# Mutating a nanobody against RPB4

The surface this nanobody covers combines helical faces with the N-terminal loop of its target, DNA-directed RNA polymerase II subunit RPB4 from Ecdysozoa. All structures and binding effects here are predicted by computation, and none is measured.

Target sequence: MVLEFENAETLLISEVHMLLEHRKDQNESAEDEQEFSDVFMKTLTYTDRFRKFKNKETISAVRNLLMQTKKLHKFELAAIANLCPETTEEAKSLIPSLEGRFEDEELQAILDDIQTKRSIQY

Starting nanobody: QVQLQESGGGLVQAGGSLRLSCAASGSDVILVNGGWYRQAPGKQRELVAAISFYDTTKYANSVKGRFTISRDNAANTVYLQMNSLKPEDTAVYYCNVNVFRDLRVEPGYWGQGTQVTVSS

Predicted starting complex, target first:
């Protein structure tokens, strides 16, 4: 039996940032603190700049919301969460595989819920 | 390279308790998901408990209410608190973890196994 968690799972930009922040926090708490590479620091800065969700609770809630839809492929879930389109037209333009698989009202409700979660976290 | 250090097994009387630990170490390693499996002689390895990075837990029906999985993210460690132990819990217990390294979540790493023996 194989664990169903994160077996080569696609990470969100927000999740990469959260994991890199955690690694940085571990290092600052360790007795043998080490400097981080340029690549690490640039990736931390990039993901901070483009992440759409700022805390673990919000990231988890957004993942749960999108996974409950059950119609989304893993890459579509990641793309929606990373790009946060505001309208169904925008979502379908950015993620063409959504076309023909959702009613506009259904998809719009999902997008609206994500925007609400973004607003509350700030 | 990722290394797992398992500890906490041993011999205990029925009704007793043990706490297993699994610490992940290595250059730039972050514990993402962790779990415990067990294998009794002549049986297949089975999932006992798992915990995700979001603290979502899963338990085998045979251990619900008796075992508790937890994690210490600062120490990259997963724990299994085993209470009300029964002779049928006797097995080799294996830690399995996914780690984040090199900007990706790597496939699971297995510990060496630790023997838990519950005497009647």
């Amino acid at each position: 039996m194989v664990l169903e968690f994160e077996n080569a799972e696609t990470l969100l930009i927000s999740e990469v940032h959260m994991l890199l922040e955690h690694r940085k926090d571990q290092n600052e708490s360790a007795e043998d603190e080490q400097e981080f590479s340029d690549v690490f620091m640039k990736t931390l800065t990039y993901t901070d700049r483009f992440r759409k969700f700022k805390n673990k609770e919000t990231i988890s809630a957004v993942r749960n919301l999108l996974m409950q839809t059950k119609k989304l492929h893993k890459f579509e879930l990641a793309a929606i969460a990373n790009l946060c389109p505001e309208t169904t037209e925008e979502a379908k333009s950015l993620i063409p595989s959504l076309e023909g698989r959702f009613e506009d009202e259904e998809l719009q409700a999902i997008l609206d819920d994500i925007q609400t979660k973004r607003s509350i976290q700030y | 390279q990722v290394q797992l250090q398992e500890s906490g097994g041993g011999l205990v009387q029925a009704g007793g308790s043990l706490r297993l630990s699994c610490a992940a170490s290595g250059s730039d390693v972050i514990l993402v998901n962790g779990g415990w499996y067990r294998q009794a002689p002549g049986k297949q390895r089975e999932l006992v408990a798992a915990i995700s990075f979001y603290d979502t837990t899963k338990y085998a029906n045979s251990v619900k209410g008796r075992f508790t999985i937890s994690r210490d993210n600062a120490a990259n460690t997963v724990y299994l608190q085993m209470n009300s132990l029964k002779p049928e819990d006797t097995a080799v217990y294996y830690c399995n973890v996914n780690v984040f390294r090199d900007l990706r979540v790597e496939p699971g790493y297995w510990g060496q196994g630790t023997q838990v023996t519950v005497s009647s």

Numbering runs sequentially along each chain rather than by an antibody scheme. Each mutant is built on, and compared with, the parent sequence, meaning the best design so far. Mutated residues belong to the binder, and the partners they contact belong to the target.

## p.Ser52Val

Problem: What does p.Ser52Val do in CDR2?

Solution: Predicted affinity is lower. Ser52 has no steady target contact, and the valine mutant cannot be placed reliably, so the contacts offer no explanation. The parent sequence stays.

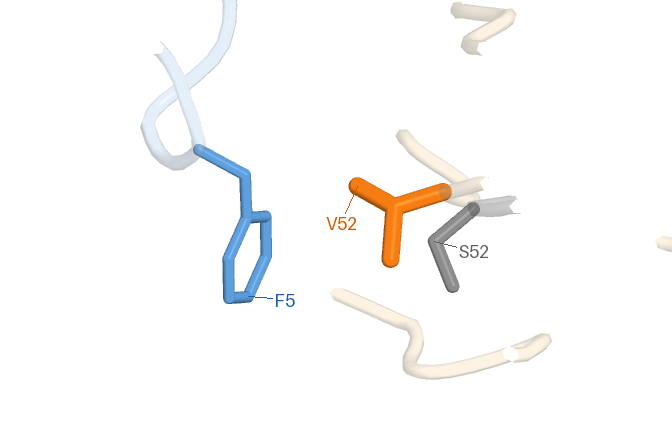
The p.Ser52Val site near target Phe5, with the old side chain gray, the new one orange and target residues blue. In every panel, a dashed line is a polar contact in that particular model; some don't hold up in repeat predictions, and the text doesn't count them.

## p.Tyr54Thr and p.Val105Ile

Problem: How do p.Tyr54Thr in CDR2 and p.Val105Ile in CDR3 fare together?

Solution: Predicted affinity is about the same, and neither is kept. Tyr54 hydrogen-bonds to Glu15 and lies against Met18, Lys56, Ile59 and Ser60. Threonine loses that bond and Ser60, while isoleucine retains valine's contact with Leu11. The pose shifts, and new CDR1 contacts may offset the losses.

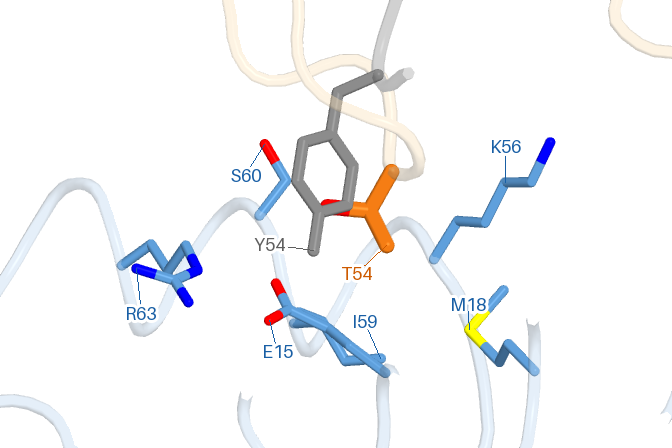
The p.Tyr54Thr site with target Glu15, Met18, Lys56 and Ile59.

## p.Asn96Phe

Problem: What follows from p.Asn96Phe in CDR3?

Solution: The predicted effect is neutral. Asparagine grazes Leu3, whereas phenylalanine meets the ring of Phe5. Binder Asp55 loses its salt bridge to Lys56, perhaps cancelling any gain. The parent sequence stays.

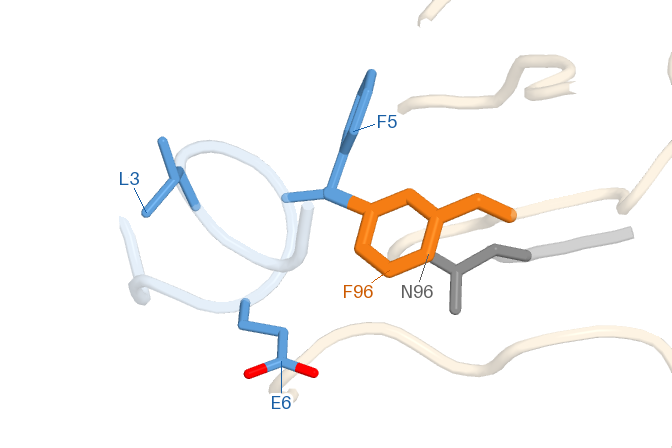
The p.Asn96Phe site with target Leu3, Phe5 and Glu6.

## p.Phe53Ala

Problem: How does p.Phe53Ala in CDR2 compare?

Solution: This mutant is expected to be a weaker binder and is dropped. Phe53 rests against Met18, Leu19 and Lys56, whereas the alanine mutant has no reliable pose. A methyl group probably cannot replace the ring on this largely nonpolar patch.

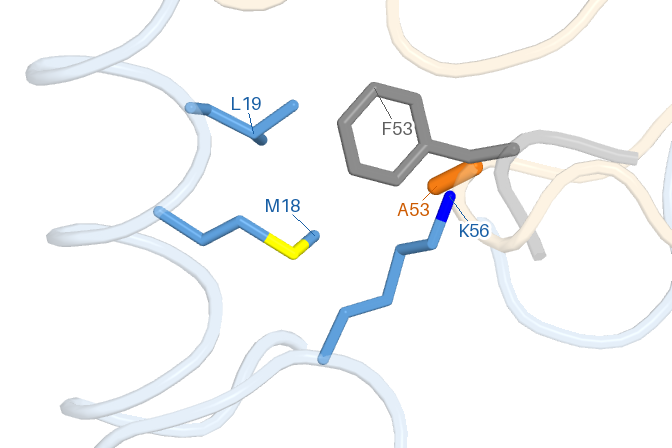
The p.Phe53Ala site with target Met18, Leu19 and Lys56.

## p.Tyr54Leu and p.Leu103Tyr

Problem: What happens when p.Tyr54Leu accompanies p.Leu103Tyr in CDR3?

Solution: Predicted affinity hardly changes, so the parent sequence stands. Leu54 preserves tyrosine's packing but cannot hydrogen-bond to Glu15. Tyr103 keeps leucine's partners, Leu20 and Thr43, adds Val39 and Phe40, and bonds to the Phe40 backbone. In the shifted pose, gains and losses may balance.

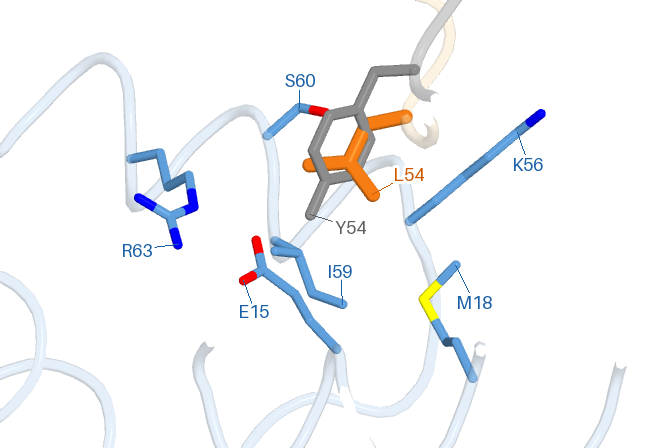
The p.Tyr54Leu site with target Glu15, Met18, Lys56 and Ile59.

## p.Lys58Thr

Problem: What is the effect of p.Lys58Thr in CDR2?

Solution: The predicted effect is neutral, and lysine stays. Neither side chain contacts the target steadily here, although the pose moves and binder Asn73 loses a hydrogen bond to His22.

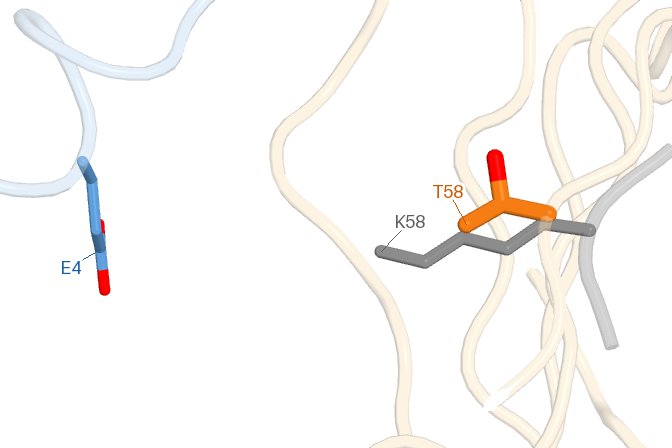
The p.Lys58Thr site near target Glu4.

## p.Ile30Val and p.Asn98Ser

Problem: How do p.Ile30Val in CDR1 and p.Asn98Ser in CDR3 fare?

Solution: The predicted effect is positive, and both enter the parent sequence. Valine touches His22 and Arg23 just as isoleucine does, while serine gives up asparagine's faint contact with Phe5. These contacts do not explain the gain, and neither mutation can be credited alone.

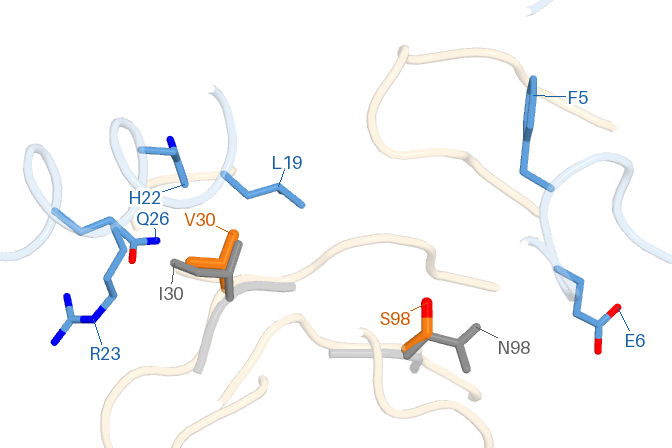
The p.Ile30Val and p.Asn98Ser sites with target Phe5, His22 and Arg23.

## p.Phe100Met

Problem: What does p.Phe100Met do in CDR3?

Solution: Predicted affinity is lower, so phenylalanine stays. Its ring spans Leu11, Leu19 and Leu20, but methionine misses Leu11. A broad ring probably covers this leucine cluster better than a flexible chain.

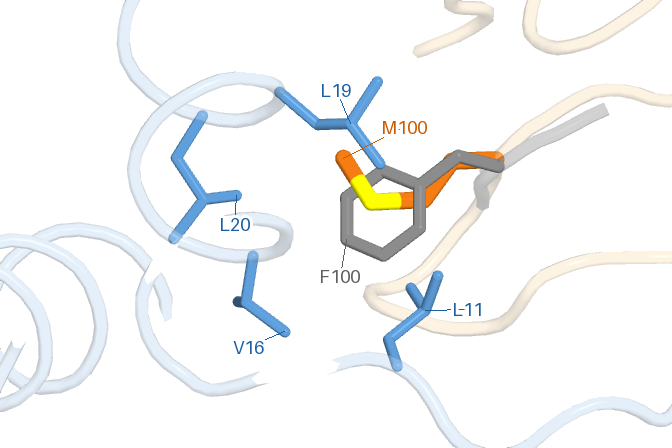
The p.Phe100Met site with target Leu11, Leu19 and Leu20.

## p.Val29Gly and p.Phe53Gly

Problem: What comes of pairing p.Val29Gly in CDR1 with p.Phe53Gly?

Solution: The mutant is expected to be a much weaker binder and is discarded. Position 29 is marginal before and after, while Gly53 only brushes Met18, where the ring sits firmly. The pose shifts, and binder Asp28 loses its Arg23 salt bridge. Ring loss is a likely contributor, given the alanine result, though both glycines may loosen their loops.

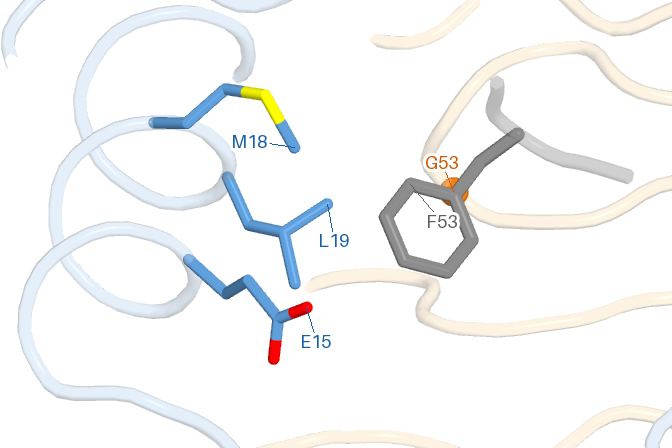
The p.Phe53Gly site with target Glu15, Met18 and Leu19.

## p.Tyr54Asp and p.Leu103Phe

Problem: How does p.Tyr54Asp fare alongside p.Leu103Phe?

Solution: The predicted effect is negative, and neither is kept. In a shifted pose, Asp54 trades all of tyrosine's contacts for a hydrogen bond to Ser60, while Phe103 adds Val39 and Phe40. A carboxylate plausibly suits neither nonpolar Met18 and Ile59 nor acidic Glu15, but the pair does not isolate it.

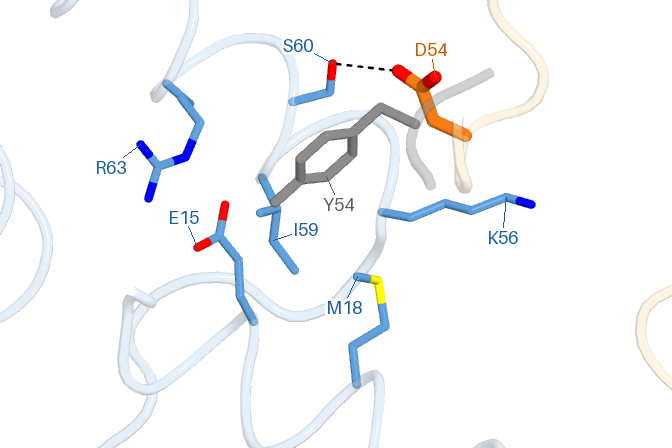
The p.Tyr54Asp site with target Glu15, Met18, Ile59 and Ser60.

## p.Leu103Pro

Problem: What follows from p.Leu103Pro?

Solution: A weaker binder is expected, so leucine stays. Proline loses Leu20 and Thr43, although binder Asp102 now touches Leu20. The short, rigid ring probably lacks reach and may reshape CDR3.

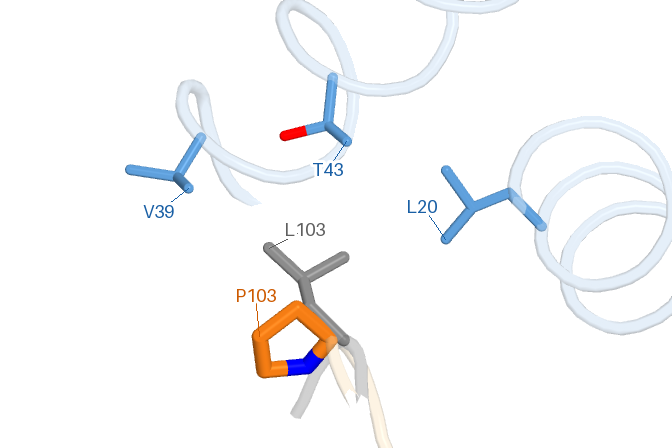
The p.Leu103Pro site with target Leu20, Val39 and Thr43.

## p.Val30Ile and p.Tyr54Thr

Problem: What do p.Val30Ile and p.Tyr54Thr do together?

Solution: Predicted affinity is lower, and the parent sequence stands. Ile30 adds Leu19, while Thr54 loses Glu15 and Ser60. The pose shifts, breaking hydrogen bonds from the binder's framework to Gln26. Since Thr54 also appears in a neutral pair, it cannot simply take the blame.

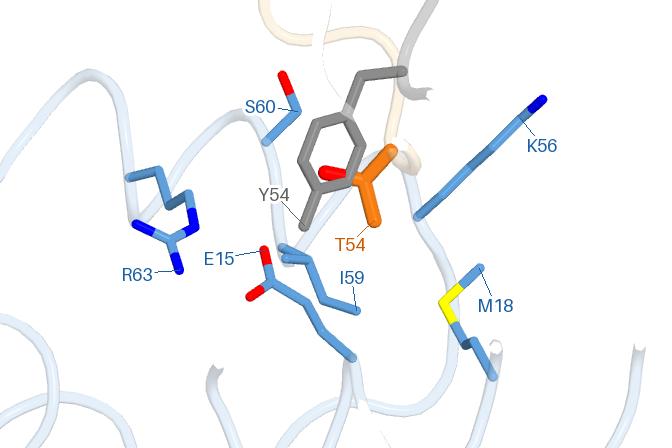
The p.Tyr54Thr site with target Glu15, Met18, Lys56 and Ser60.

## p.Val29Tyr

Problem: How does p.Val29Tyr compare?

Solution: This mutant is expected to be a stronger binder and becomes the parent sequence. Tyrosine, like valine, only skims Arg23 and Gln26, and binder Asp28 loses its salt bridge. The contacts leave the gain unexplained.

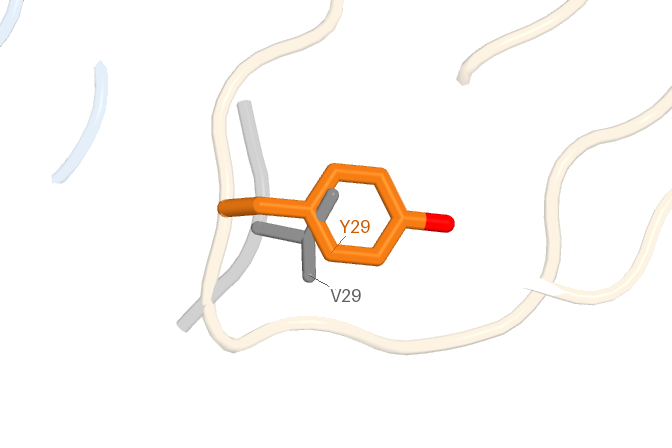
The p.Val29Tyr site, with no target residue close enough to draw.

## p.Ser52Tyr and p.Leu103Tyr

Problem: What happens with p.Ser52Tyr plus p.Leu103Tyr?

Solution: The predicted effect is strongly negative, and both are dropped. In this parent sequence Ser52 hydrogen-bonds to Glu4. Tyr52 merely leans against it, and binder Thr56 also loses its Glu4 bond. Tyr103 again reaches Val39 and the Phe40 backbone. As valine at 52 also fares poorly, crowding there is a plausible cause.

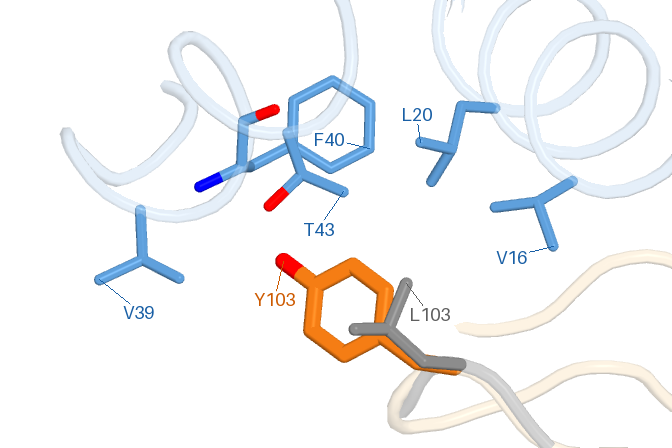
The p.Leu103Tyr site with target Leu20, Val39, Phe40 and Thr43.

## p.Lys58Arg and p.Leu103Ile

Problem: How do p.Lys58Arg and p.Leu103Ile fare?

Solution: Predicted affinity is lower, so neither is kept. Lys58 now lies along Met1, Val2 and Leu3 and bonds to the Val2 backbone, whereas arginine makes no steady contact despite its equal charge. Ile103 keeps Thr43 but loses Leu20. Either change in shape could be responsible.

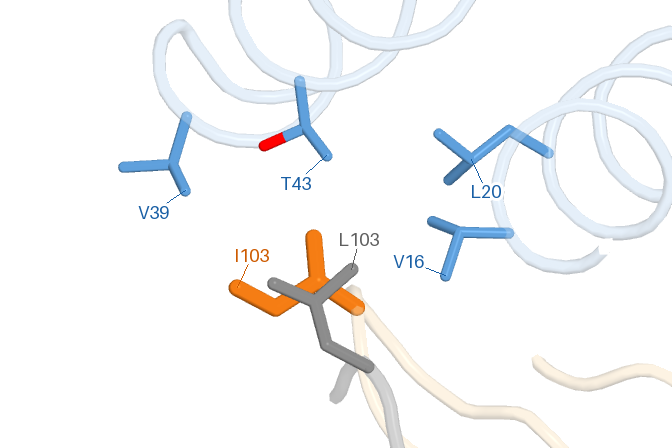
The p.Leu103Ile site with target Leu20, Val39 and Thr43.

## p.Val30Ile and p.Phe100Leu

Problem: What results from p.Val30Ile with p.Phe100Leu?

Solution: Predicted affinity is much lower, and the parent sequence stays. Ile30 again adds Leu19, but Leu100 loses Leu11 and Leu20, and CDR2 loses hydrogen bonds to Glu4. Poorer coverage of the leucine cluster would fit the methionine result, though Ile30 may contribute.

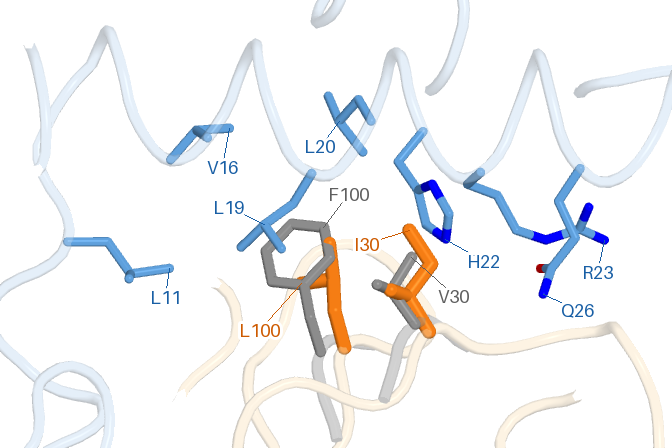
The p.Val30Ile and p.Phe100Leu sites with target Leu11, Leu19, Leu20 and His22.

## p.Asn33Tyr and p.Val105Ile

Problem: How does p.Asn33Tyr in CDR1 fare with p.Val105Ile?

Solution: The predicted effect is positive, and both are kept. Asn33 touches Leu3 and bonds to the Glu4 backbone, while tyrosine gives up that bond and spreads across Leu3, Phe5 and Glu6. Ile105 retains Phe5, Ala8 and Leu11, and binder Ser98 gains a bond to the Phe5 backbone. Wider coverage of the target's loop may help, but neither mutation is tested alone.

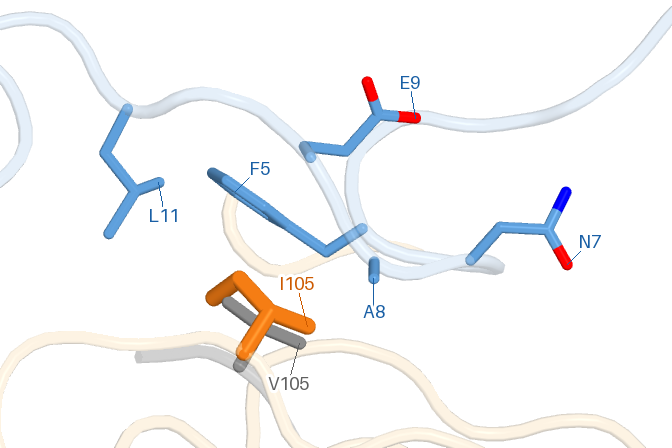
The p.Val105Ile site with target Phe5, Ala8 and Leu11.

## The final design and what RPB4 asks of a binder

The best design carries p.Val29Tyr, p.Ile30Val, p.Asn33Tyr, p.Asn98Ser and p.Val105Ile. Its interface is modelled with confidence, and its predicted affinity is far higher than the starting nanobody's.

Final sequence: QVQLQESGGGLVQAGGSLRLSCAASGSDYVLVYGGWYRQAPGKQRELVAAISFYDTTKYANSVKGRFTISRDNAANTVYLQMNSLKPEDTAVYYCNVSVFRDLRIEPGYWGQGTQVTVSS

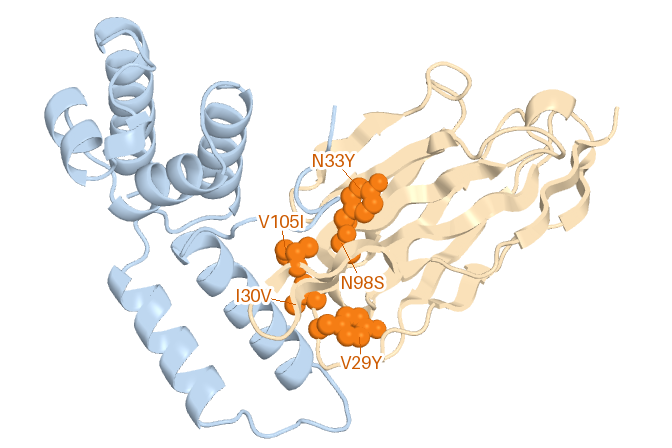
The final complex, with the target pale blue, the binder pale orange and mutated side chains as orange spheres.

The predictions favor aromatic rings on the target's nonpolar patches: binder Phe53 against Met18 and Leu19, and binder Phe100 across Leu11, Leu19 and Leu20. Binder position 54 appears more flexible, since threonine and leucine each occur in a neutral pair, though tyrosine combines packing with a bond to target Glu15. Position 103 seems to need enough reach for target Leu20 and Thr43, as leucine provides.

Along the target's N-terminal loop, the favored binder has a small, polar Ser52 bonding to Glu4, Lys58 pairing with Glu6, and Tyr33 and Ile105 flanking Phe5. Its CDR1 carries Tyr29 and Val30, for reasons the contacts do not reveal.

The predictions argue against shrinking the binder's rings at 53 and 100, enlarging Ser52 or placing proline at 103 and, less certainly, against aspartate at 54.